User: The target is a KEOPS complex subunit from Nitrososphaerota: MSLEGQPVESEAELRMRFESELTAELVMKALQPDNEPLPSGLHITVKRAGSTLIFKVRSKRPIMSLLATLDDIISSTILVLRAAKAVERPSSPEG
The starting binder is an antibody Fv: VH: QITLKESGPTLVKPTQTLTLTCTFSGFSLNHLFFRGSWIRQPPGKALEWLASIILLDLKEYNPSLKSRLTVTKDTSKNQVVLTMTNMDPVDTATYYCAREFQGHFFYWGQGTLVTVSS VL: DIQMTQSPSSLSTSVGDRVTITCRASQDINLGLAWYQQKPGKAPKLLIYDARMLESGVASRFSGSGSGTDFTFTISSLQPEDVATYFCQQASSSPLTFGQGTKLEIK

The predicted pose of the binder on its target:
């Protein structure tokens, strides 16, 4: 049995600082599911402190699944930021 | 408490377009880990993944059926919609909607049988 | 496309027996494999994810093992309620693909 496939209890904290409190709130609102059930063995909370989002992830899933979950949070955040920027200034030069 | 329910016609004639709606209850579609999927199963045969729709309307389609499929999401109605054109009797199947996480389908609707015949 | 091949296609055995179903992927899928149970007239139910992980609420008599291309699903002691068709599914790459199923019956 491979160690990378073993179930573990693990925790991770991901902190992301944005350029403004408004931006952090937009990202949190876009990402945080209200009453959304999560898959088995995964628990995520999100809090905003000013312009910073704090994700706390607890997992009983394999460590590779936890890593993929963290990557999903980051990739989704990038997607939301790009979508928000396009709506605010659709014809603006790259800044 | 969390439910997925497929709705749409149960009988379709060849060449017609099938439209199926999946209504999600107990959670919102516009969130980080939402991946909604359509899977079908012909009678007595294997399951076949059709399409998935992800955050910000990113879409994935089974390449063998891609030209016939469209999946859309209406977050105000908590619905995912599948459209499949040019139906043929070989498309007779039970159609399921499901929630997907990292390629695994952990919530399924009850399914709806769609029969394609003259 | 990654093809998934199950064996056997059907199986008839007695209550209390150990059941083993195998699944082979046409390419290395690491641990990206799920097992589902489907009872007649019902939607599939996820039993095992990531090849070896038991889904919440699933009885402990169900287990999975393997990695790469060769995978095994086991029921340690068959119960009457386990009569169903069992499917493997690869979650490694698009398009997501399923095995053809194994129909399990009790003699």
């Amino acid at each position: 049995m491979s160690l990378e496939g073993q179930p573990v209890e693990s925790e991770a904290e991901l902190r992301m600082r944005f350029e403004s409190e408004l931006t952090a709130e937009l990202v949190m609102k876009a990402l945080q599911p209200d009453n959304e059930p999560l898959p088995s063995g995964l628990h995520i909370t999100v809090k905003r402190a000013g312009s910073t989002l704090i994700f706390k992830v607890r997992s009983k899933r394999p460590i590779m699944s936890l890593l993929a979950t963290l990557d999903d949070i980051i990739s989704s955040t990038i997607l939301v930021l790009r979508a928000a920027k396009a709506v605010e200034r659709p014809s603006s030069p790259e800044g | 408490q969390i439910t997925l329910k497929e709705s749409g016609p149960t009988l379709v004639k060849p060449t017609q377009t099938l439209t199926l709606t999946c209504t999600f209850s107990g959670f919102s579609l516009n969130h980080l880990f939402f991946r909604g999927s359509w899977i079908r199963q012909p009678p007595g045969k294997a399951l076949e993944w059709l399409a998935s729709i992800i955050l910000l309307d990113l879409k994935e389609y089974n390449p063998s059926l891609k030209s016939r499929l469209t999946v859309t999401k209406d977050t105000s109605k908590n619905q995912v919609v599948l459209t499949m054109t040019n139906m043929d009797p070989v498309d007779t199947a039970t159609y399921y909607c499901a929630r997907e996480f990292q390629g695994h389908f952990f919530y399924w609707g009850q399914g709806t049988l769609v029969t394609v015949s003259s | 496309d990654i093809q998934m091949t199950q064996s056997p296609s059907s199986l008839s055995t007695s209550v209390g027996d150990r059941v083993t179903i195998t699944c082979r992927a046409s390419q290395d899928i690491n641990l990206g494999l799920a097992w589902y149970q489907q009872k007649p007239g019902k939607a599939p139910k996820l039993l095992i994810y990531d090849a070896r992980m038991l889904e919440s609420g699933v009885a402990s008599r169900f287990s999975g093992s393997g990695s790469g291309t060769d995978f095994t699903f086991t029921i340690s002691s068959l119960q009457p309620e386990d009569v169903a068709t069992y499917f493997c599914q690869q979650a490694s790459s698009s398009p997501l693909t399923f095995g053809q199923g194994t129909k399990l019956e009790i003699k």
Where do they meet?

Model: The site spans the target's loop around E36 to S40, nearby helical residues such as L31, T69 and L79, and the loop carrying R61 and P62. VH supplies most of the interface, while VL sits by S40, R61 and P62. Binder residues are marked VH or VL, and unmarked ones are the target's. Numbering runs sequentially along each chain rather than by an antibody scheme. All structures and binding effects here are predictions, with no binder made or tested.

User: What does VL L31Q, in CDR-L1, do as a first step?

Model: Predicted binding is essentially unchanged. The leucine has no consistent target contact and the glutamine only grazes G5, so neither seems to contribute much in this setting. The starting design remains the parent sequence, the best so far, on which the next mutation is made.

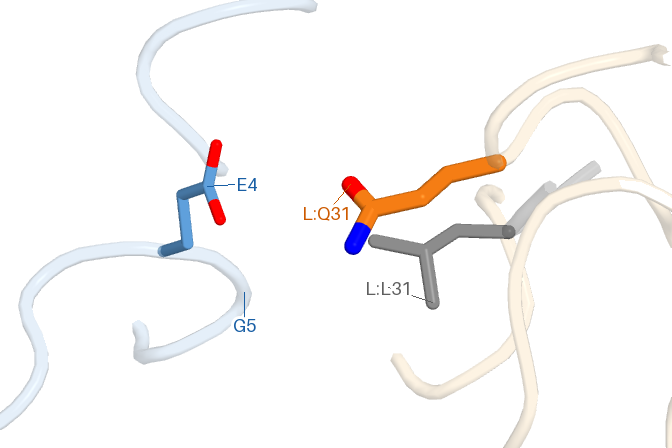
VL L31Q near E4 and G5, with the old side chain gray, the new one orange and target residues blue. These views use one predicted model apiece and draw its polar contacts as dashes; only those that persist from model to model count as bonds in the text.

User: And VL M53D, in CDR-L2?

Model: The calculation disfavors it, so methionine stays. It rests against P62, whereas the aspartate variant cannot be placed reliably. A short, charged side chain is probably a poor partner for the nonpolar proline ring.

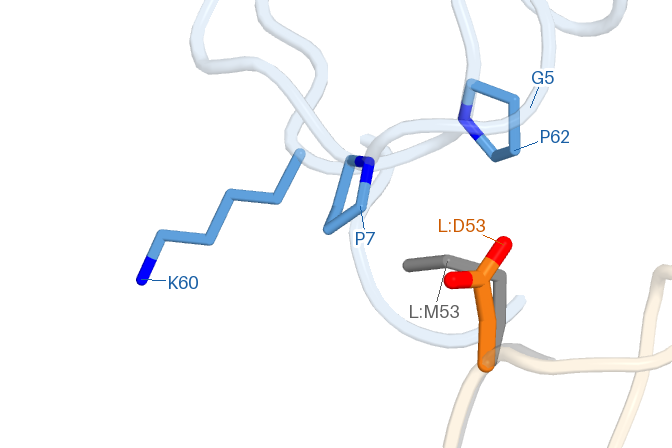
VL M53D laid onto the parent sequence's pose, near G5, P7, K60 and P62.

User: What about VH L55F, in CDR-H2?

Model: Predicted binding is stronger, and this becomes the parent sequence. Leucine only skims A30, L31, S76 and V80, while phenylalanine settles against L31 and S76. The larger ring appears to reach a mostly nonpolar helical surface that leucine cannot cover.

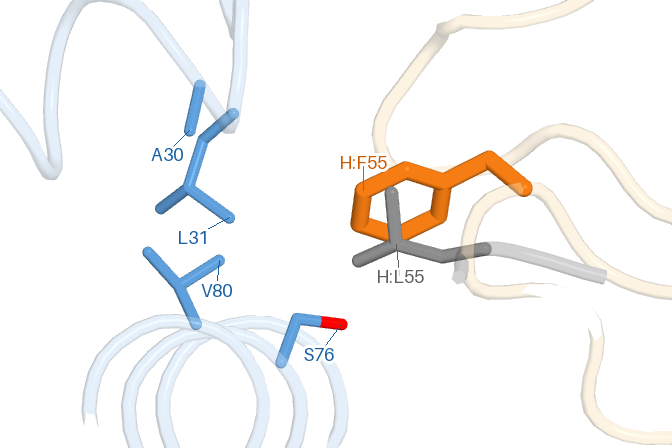
VH L55F with A30, L31, S76 and V80.

User: How does VH Q102I, in CDR-H3, fare?

Model: It is strongly disfavored by the calculation and is dropped. Glutamine hydrogen-bonds to S65, including its backbone, and to T69. Isoleucine's side chain can make no such bonds, which may be why the variant has no dependable modelled complex.

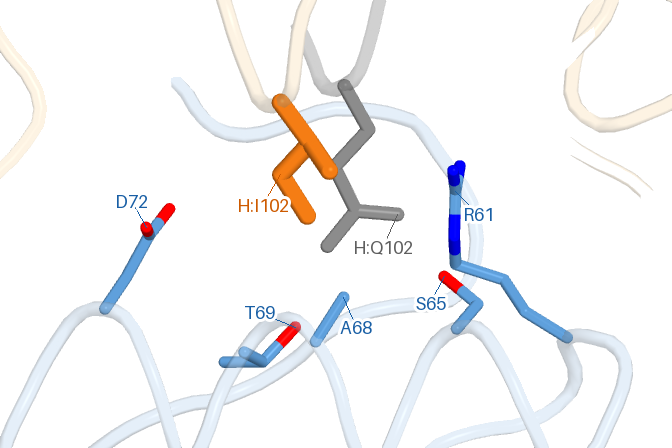
VH Q102I among R61, S65, A68, T69 and D72.

User: What happens with VH L32N, in CDR-H1?

Model: Predicted binding is much weaker, so leucine is kept. It lies against L31, P33 and I73, and its backbone hydrogen-bonds to that of L31. With asparagine, the binder's placement is uncertain. The two side chains are similar in size, which suggests that this spot needs hydrophobic character.

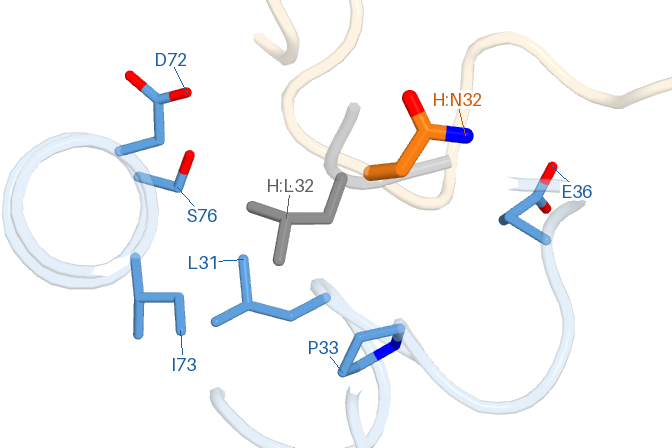
VH L32N with L31, P33, I73 and S76.

User: And VL E55N, in CDR-L2?

Model: Predicted binding is about the same, and the parent sequence stands. Glutamate only brushes S40 in the current model, and asparagine finds no lasting partner. Elsewhere, VH H31 gains contact with Q32 and VH R99 a salt bridge to E36, while VH Q102 loses its hold on S65. These shifts may offset one another.

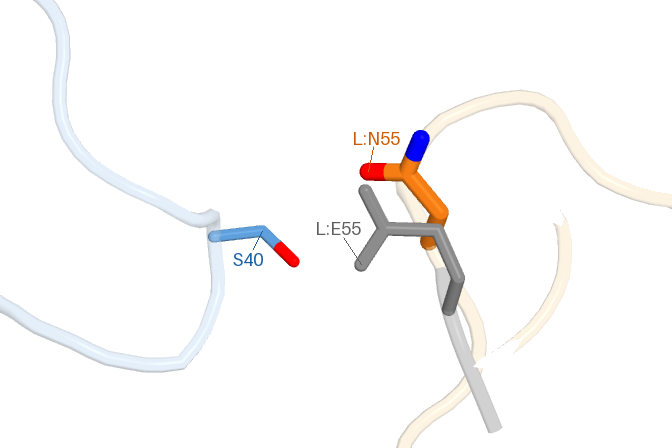
VL E55N beside S40.

User: What does VH H31G do in CDR-H1?

Model: The calculation favors it, and it joins VH L55F in the parent sequence. Histidine leans on N35 and hydrogen-bonds to its backbone, whereas glycine makes only glancing contact with L31, Q32 and N35. VH F55 also gains A30, and VH F33 loses D72. The contacts alone do not explain the gain; glycine may let the loop sit more comfortably.

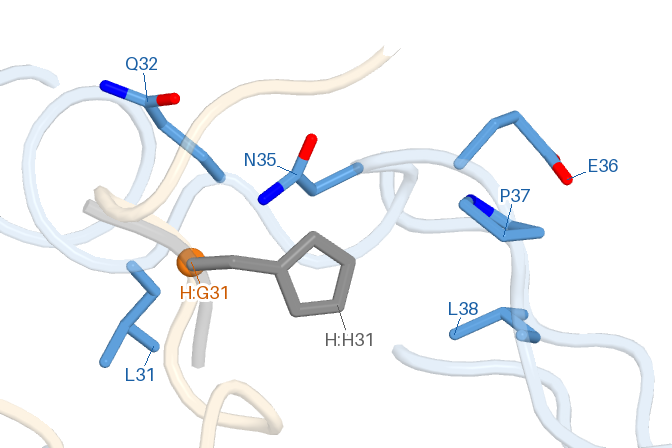
VH H31G near L31, Q32, N35 and E36.

User: How about VL E55M?

Model: Predicted binding is reduced, so glutamate stays. In the current parent sequence it hydrogen-bonds to S40, which methionine's side chain does not engage. CDR-H1 contacts shift too: VH L32 moves its backbone bond from L31 to Q32 and loses I73, and VH F33 loses T69, though CDR-H3 gains contacts with L38 and D72. Since asparagine is tolerated in an earlier parent sequence without touching S40, that bond is probably only part of the explanation.

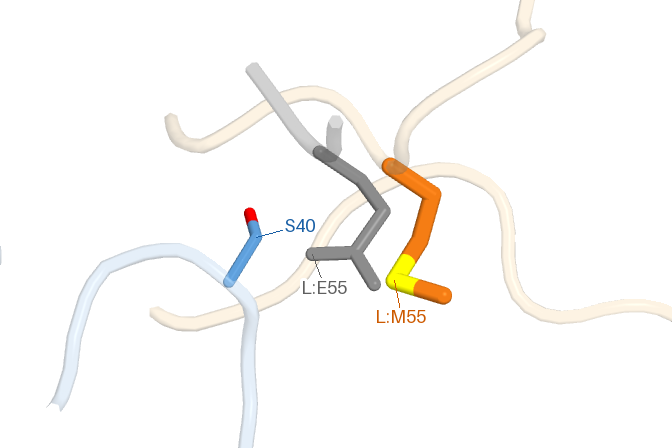
VL E55M beside S40.

User: And VH F101W, in CDR-H3?

Model: This step gives weaker predicted binding and is not carried forward. Phenylalanine sits among P39, L42 and R61. Tryptophan keeps P39 and L42 but trades R61 for L38, and neighboring VH Q102 no longer nestles against S65. Although VH G31 gains a backbone bond to E36, the bulkier ring may disturb the fit of CDR-H3.

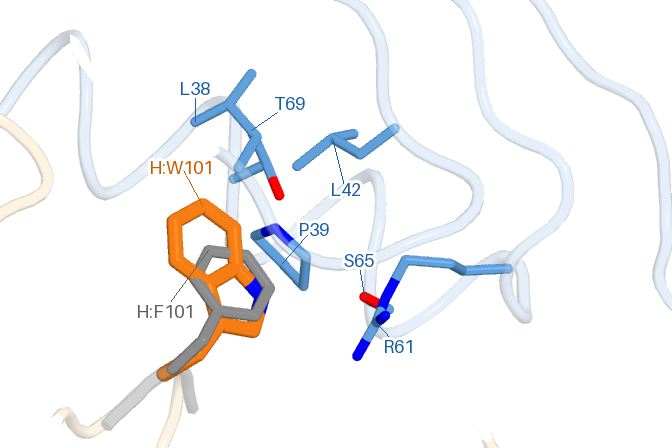
VH F101W with L38, P39, L42, R61 and S65.

User: What about VH F106Y, in the same loop?

Model: The calculation has no clear preference, so phenylalanine remains. Either ring lies against P39, and the added hydroxyl picks up no target partner.

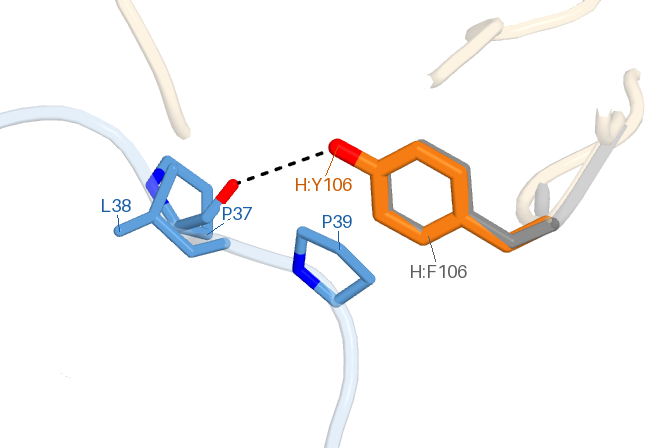
VH F106Y next to P37, L38 and P39.

User: What comes of VH Q102N?

Model: Predicted binding is greatly reduced, and glutamine is retained. Asparagine keeps the amide but is one methylene shorter, and the variant has no trustworthy placement. Taken with VH Q102I, this suggests that bonding to S65 and T69 takes both polarity and reach.

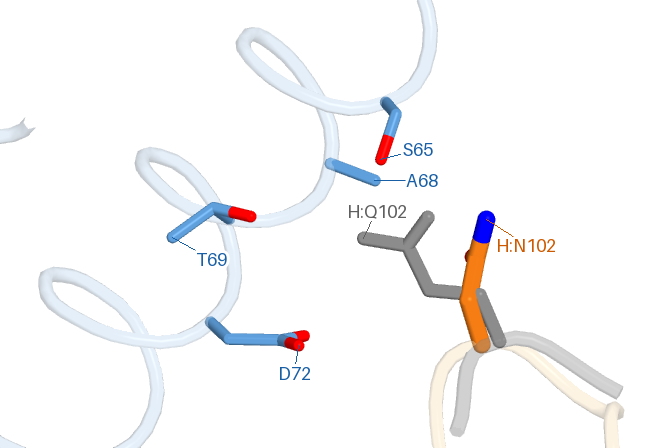
VH Q102N with S65, A68, T69 and D72.

User: And VL S56M, in CDR-L2?

Model: It leaves predicted binding about level and is not adopted. Serine and methionine both just graze S40, so the longer side chain seems to find nothing useful at this edge.

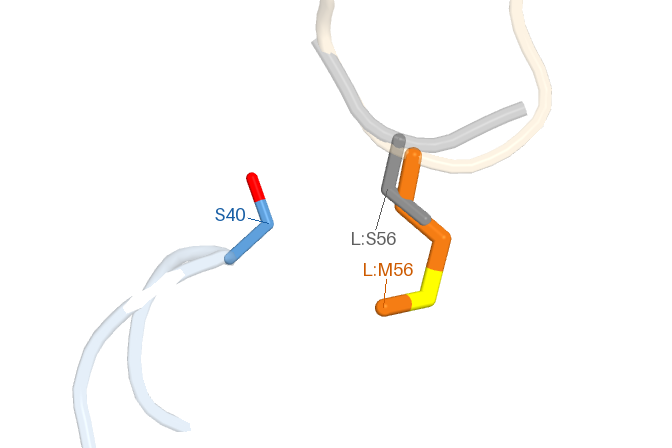
VL S56M near S40.

User: How does VL R52Y, also in CDR-L2, fare?

Model: Predicted binding is much stronger, and the mutation enters the parent sequence. Arginine has no stable target contact, but tyrosine lies against G5 and P62 and hydrogen-bonds to the backbone of Q6. A flat ring with a polar tip plausibly suits this glycine and proline surface, and removing a positive charge near K60 and R61 may also help. Across the interface, CDR-H1 gains contacts with E36 and D72, while VH F101 loses R61 and VH Q102 loses its bonds to S65.

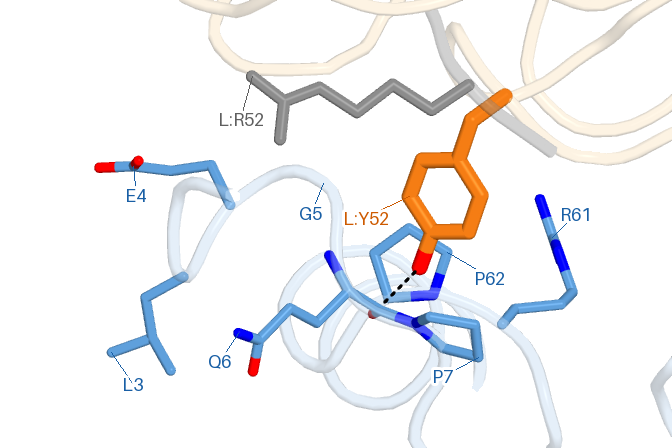
VL R52Y with G5, Q6, P7, R61 and P62.

User: What does VH Y107M do, at the end of CDR-H3?

Model: The calculation disfavors it, so tyrosine stays. Its ring rests on P37, which methionine hardly reaches. VH L32 and VH F33 also lose their backbone bonds to E36, although contacts form elsewhere with N35, R61 and S65. An aromatic face probably covers the proline better than a flexible chain does.

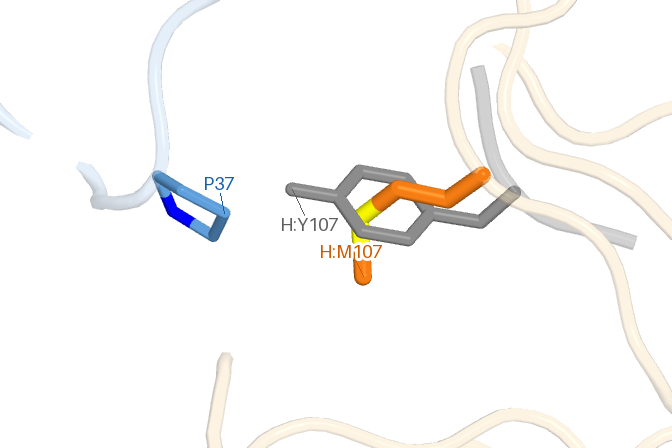
VH Y107M beside P37.

User: And VL Y52H?

Model: Predicted binding is weaker, and tyrosine is kept. Histidine retains only a light touch on P62, giving up G5 and the bond to Q6, while VL M53 loses K60. The smaller ring seems unable to span this patch.

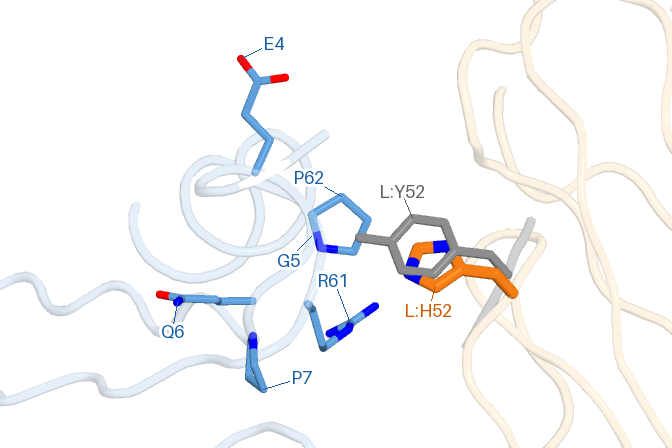
VL Y52H with G5, Q6, R61 and P62.

User: What about VH L56I, in CDR-H2?

Model: It reduces predicted binding, so leucine remains. Both isomers contact L79 and V80, so the local contacts do not explain the difference. Farther away, VH F101 loses L38 and VL M53 loses K60, while VH S28 gains a bond to Q32. Branching closer to the backbone may subtly change how the binder sits.

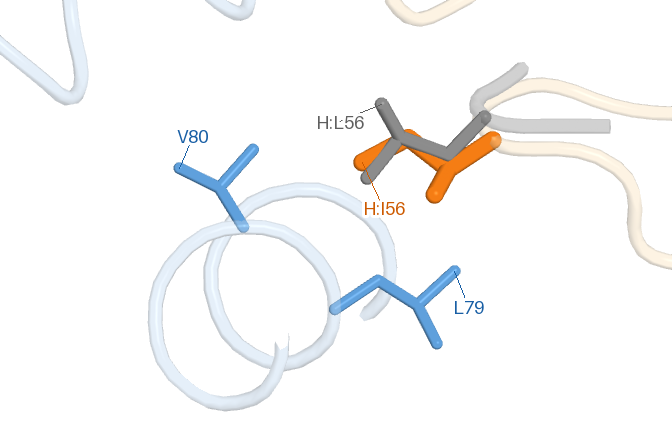
VH L56I with L79 and V80.

User: What happens with VH F106K?

Model: This mutation is disfavored by the calculation and is left out. Lysine loses the ring's contact with P39 and finds no steady replacement, and a new bond from VH S28 to Q32 evidently does not compensate. As tyrosine is tolerated here, the ring is likely what matters.

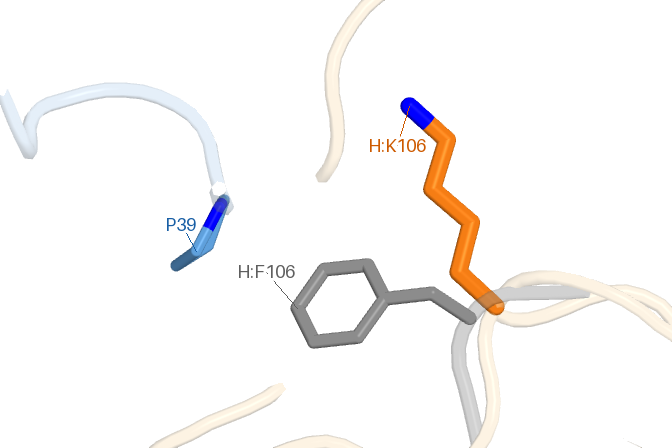
VH F106K beside P39.

User: And VH F33N, in CDR-H1?

Model: Predicted binding is far weaker, so the parent sequence stands. Phenylalanine nestles among E36, L38, I44, T69, D72 and I73, with a backbone bond to E36. Asparagine keeps only L38 and adds a bond to the backbone of P33, while VH L32 loses its contact with S76 and its bond to E36. The small amide probably leaves the space between the target's loop and helix underfilled.

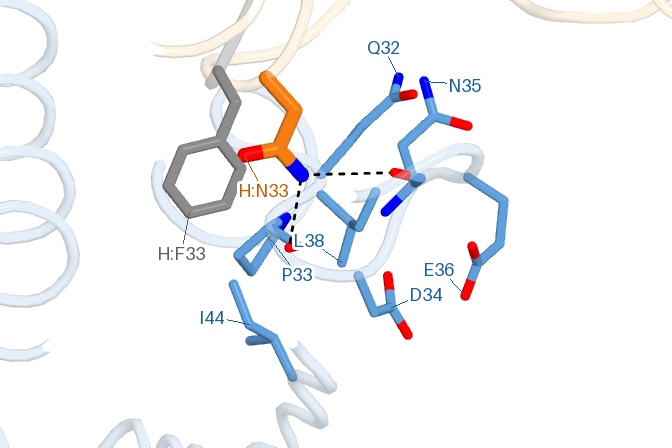
VH F33N with P33, E36, L38 and I44.

User: Which design ranks best overall?

Model: It is VH H31G + VH L55F + VL R52Y, whose predicted binding is much stronger than the starting design's and whose interface is modelled with confidence.
Its sequence is: VH: QITLKESGPTLVKPTQTLTLTCTFSGFSLNGLFFRGSWIRQPPGKALEWLASIIFLDLKEYNPSLKSRLTVTKDTSKNQVVLTMTNMDPVDTATYYCAREFQGHFFYWGQGTLVTVSS VL: DIQMTQSPSSLSTSVGDRVTITCRASQDINLGLAWYQQKPGKAPKLLIYDAYMLESGVASRFSGSGSGTDFTFTISSLQPEDVATYFCQQASSSPLTFGQGTKLEIK

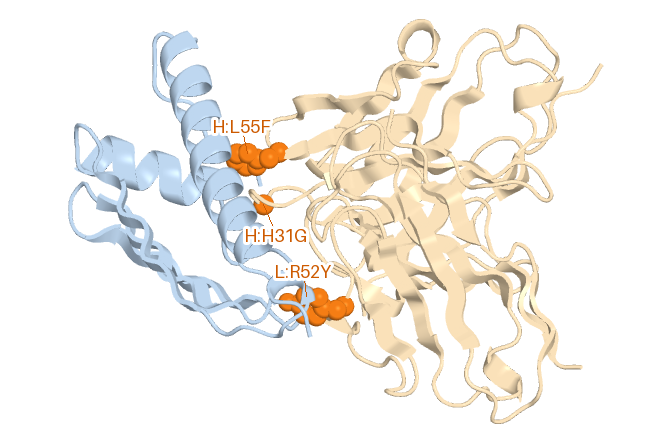
The whole final complex, with the target pale blue, the binder pale orange and the side chains that differ from the start as orange spheres.

User: What does this target want from a binder?

Model: The predictions favor a hydrophobic center, with VH L32 against L31 and I73 and VH F33 against L38, I44 and I73. Beside it, VH F55 and VH L56 cover the helical surface from A30 and L31 across to L79 and V80. Glycine is preferred to histidine at VH position 31.

Aromatic rings suit the target's prolines in these models: VH Y107 on P37, VH F101 and either phenylalanine or tyrosine at VH position 106 on P39, and VL Y52 on P62, where it also bonds to the backbone of Q6. VL M53 is preferred to aspartate next door.

Among polar contacts, the calculation strongly favors keeping VH Q102, which bonds to R61, T69 and D72 in the final model. E36 is held by the CDR-H1 backbone and a salt bridge from VH R99, though no step mutates that arginine.

The predictions argue most against asparagine at VH positions 32 and 33, and against shortening VH Q102 or making it nonpolar. They also disfavor flexible chains in place of the rings at VH positions 106 and 107, methionine at VL position 55, and even the similar-looking swaps VH F101W, VH L56I and VL Y52H.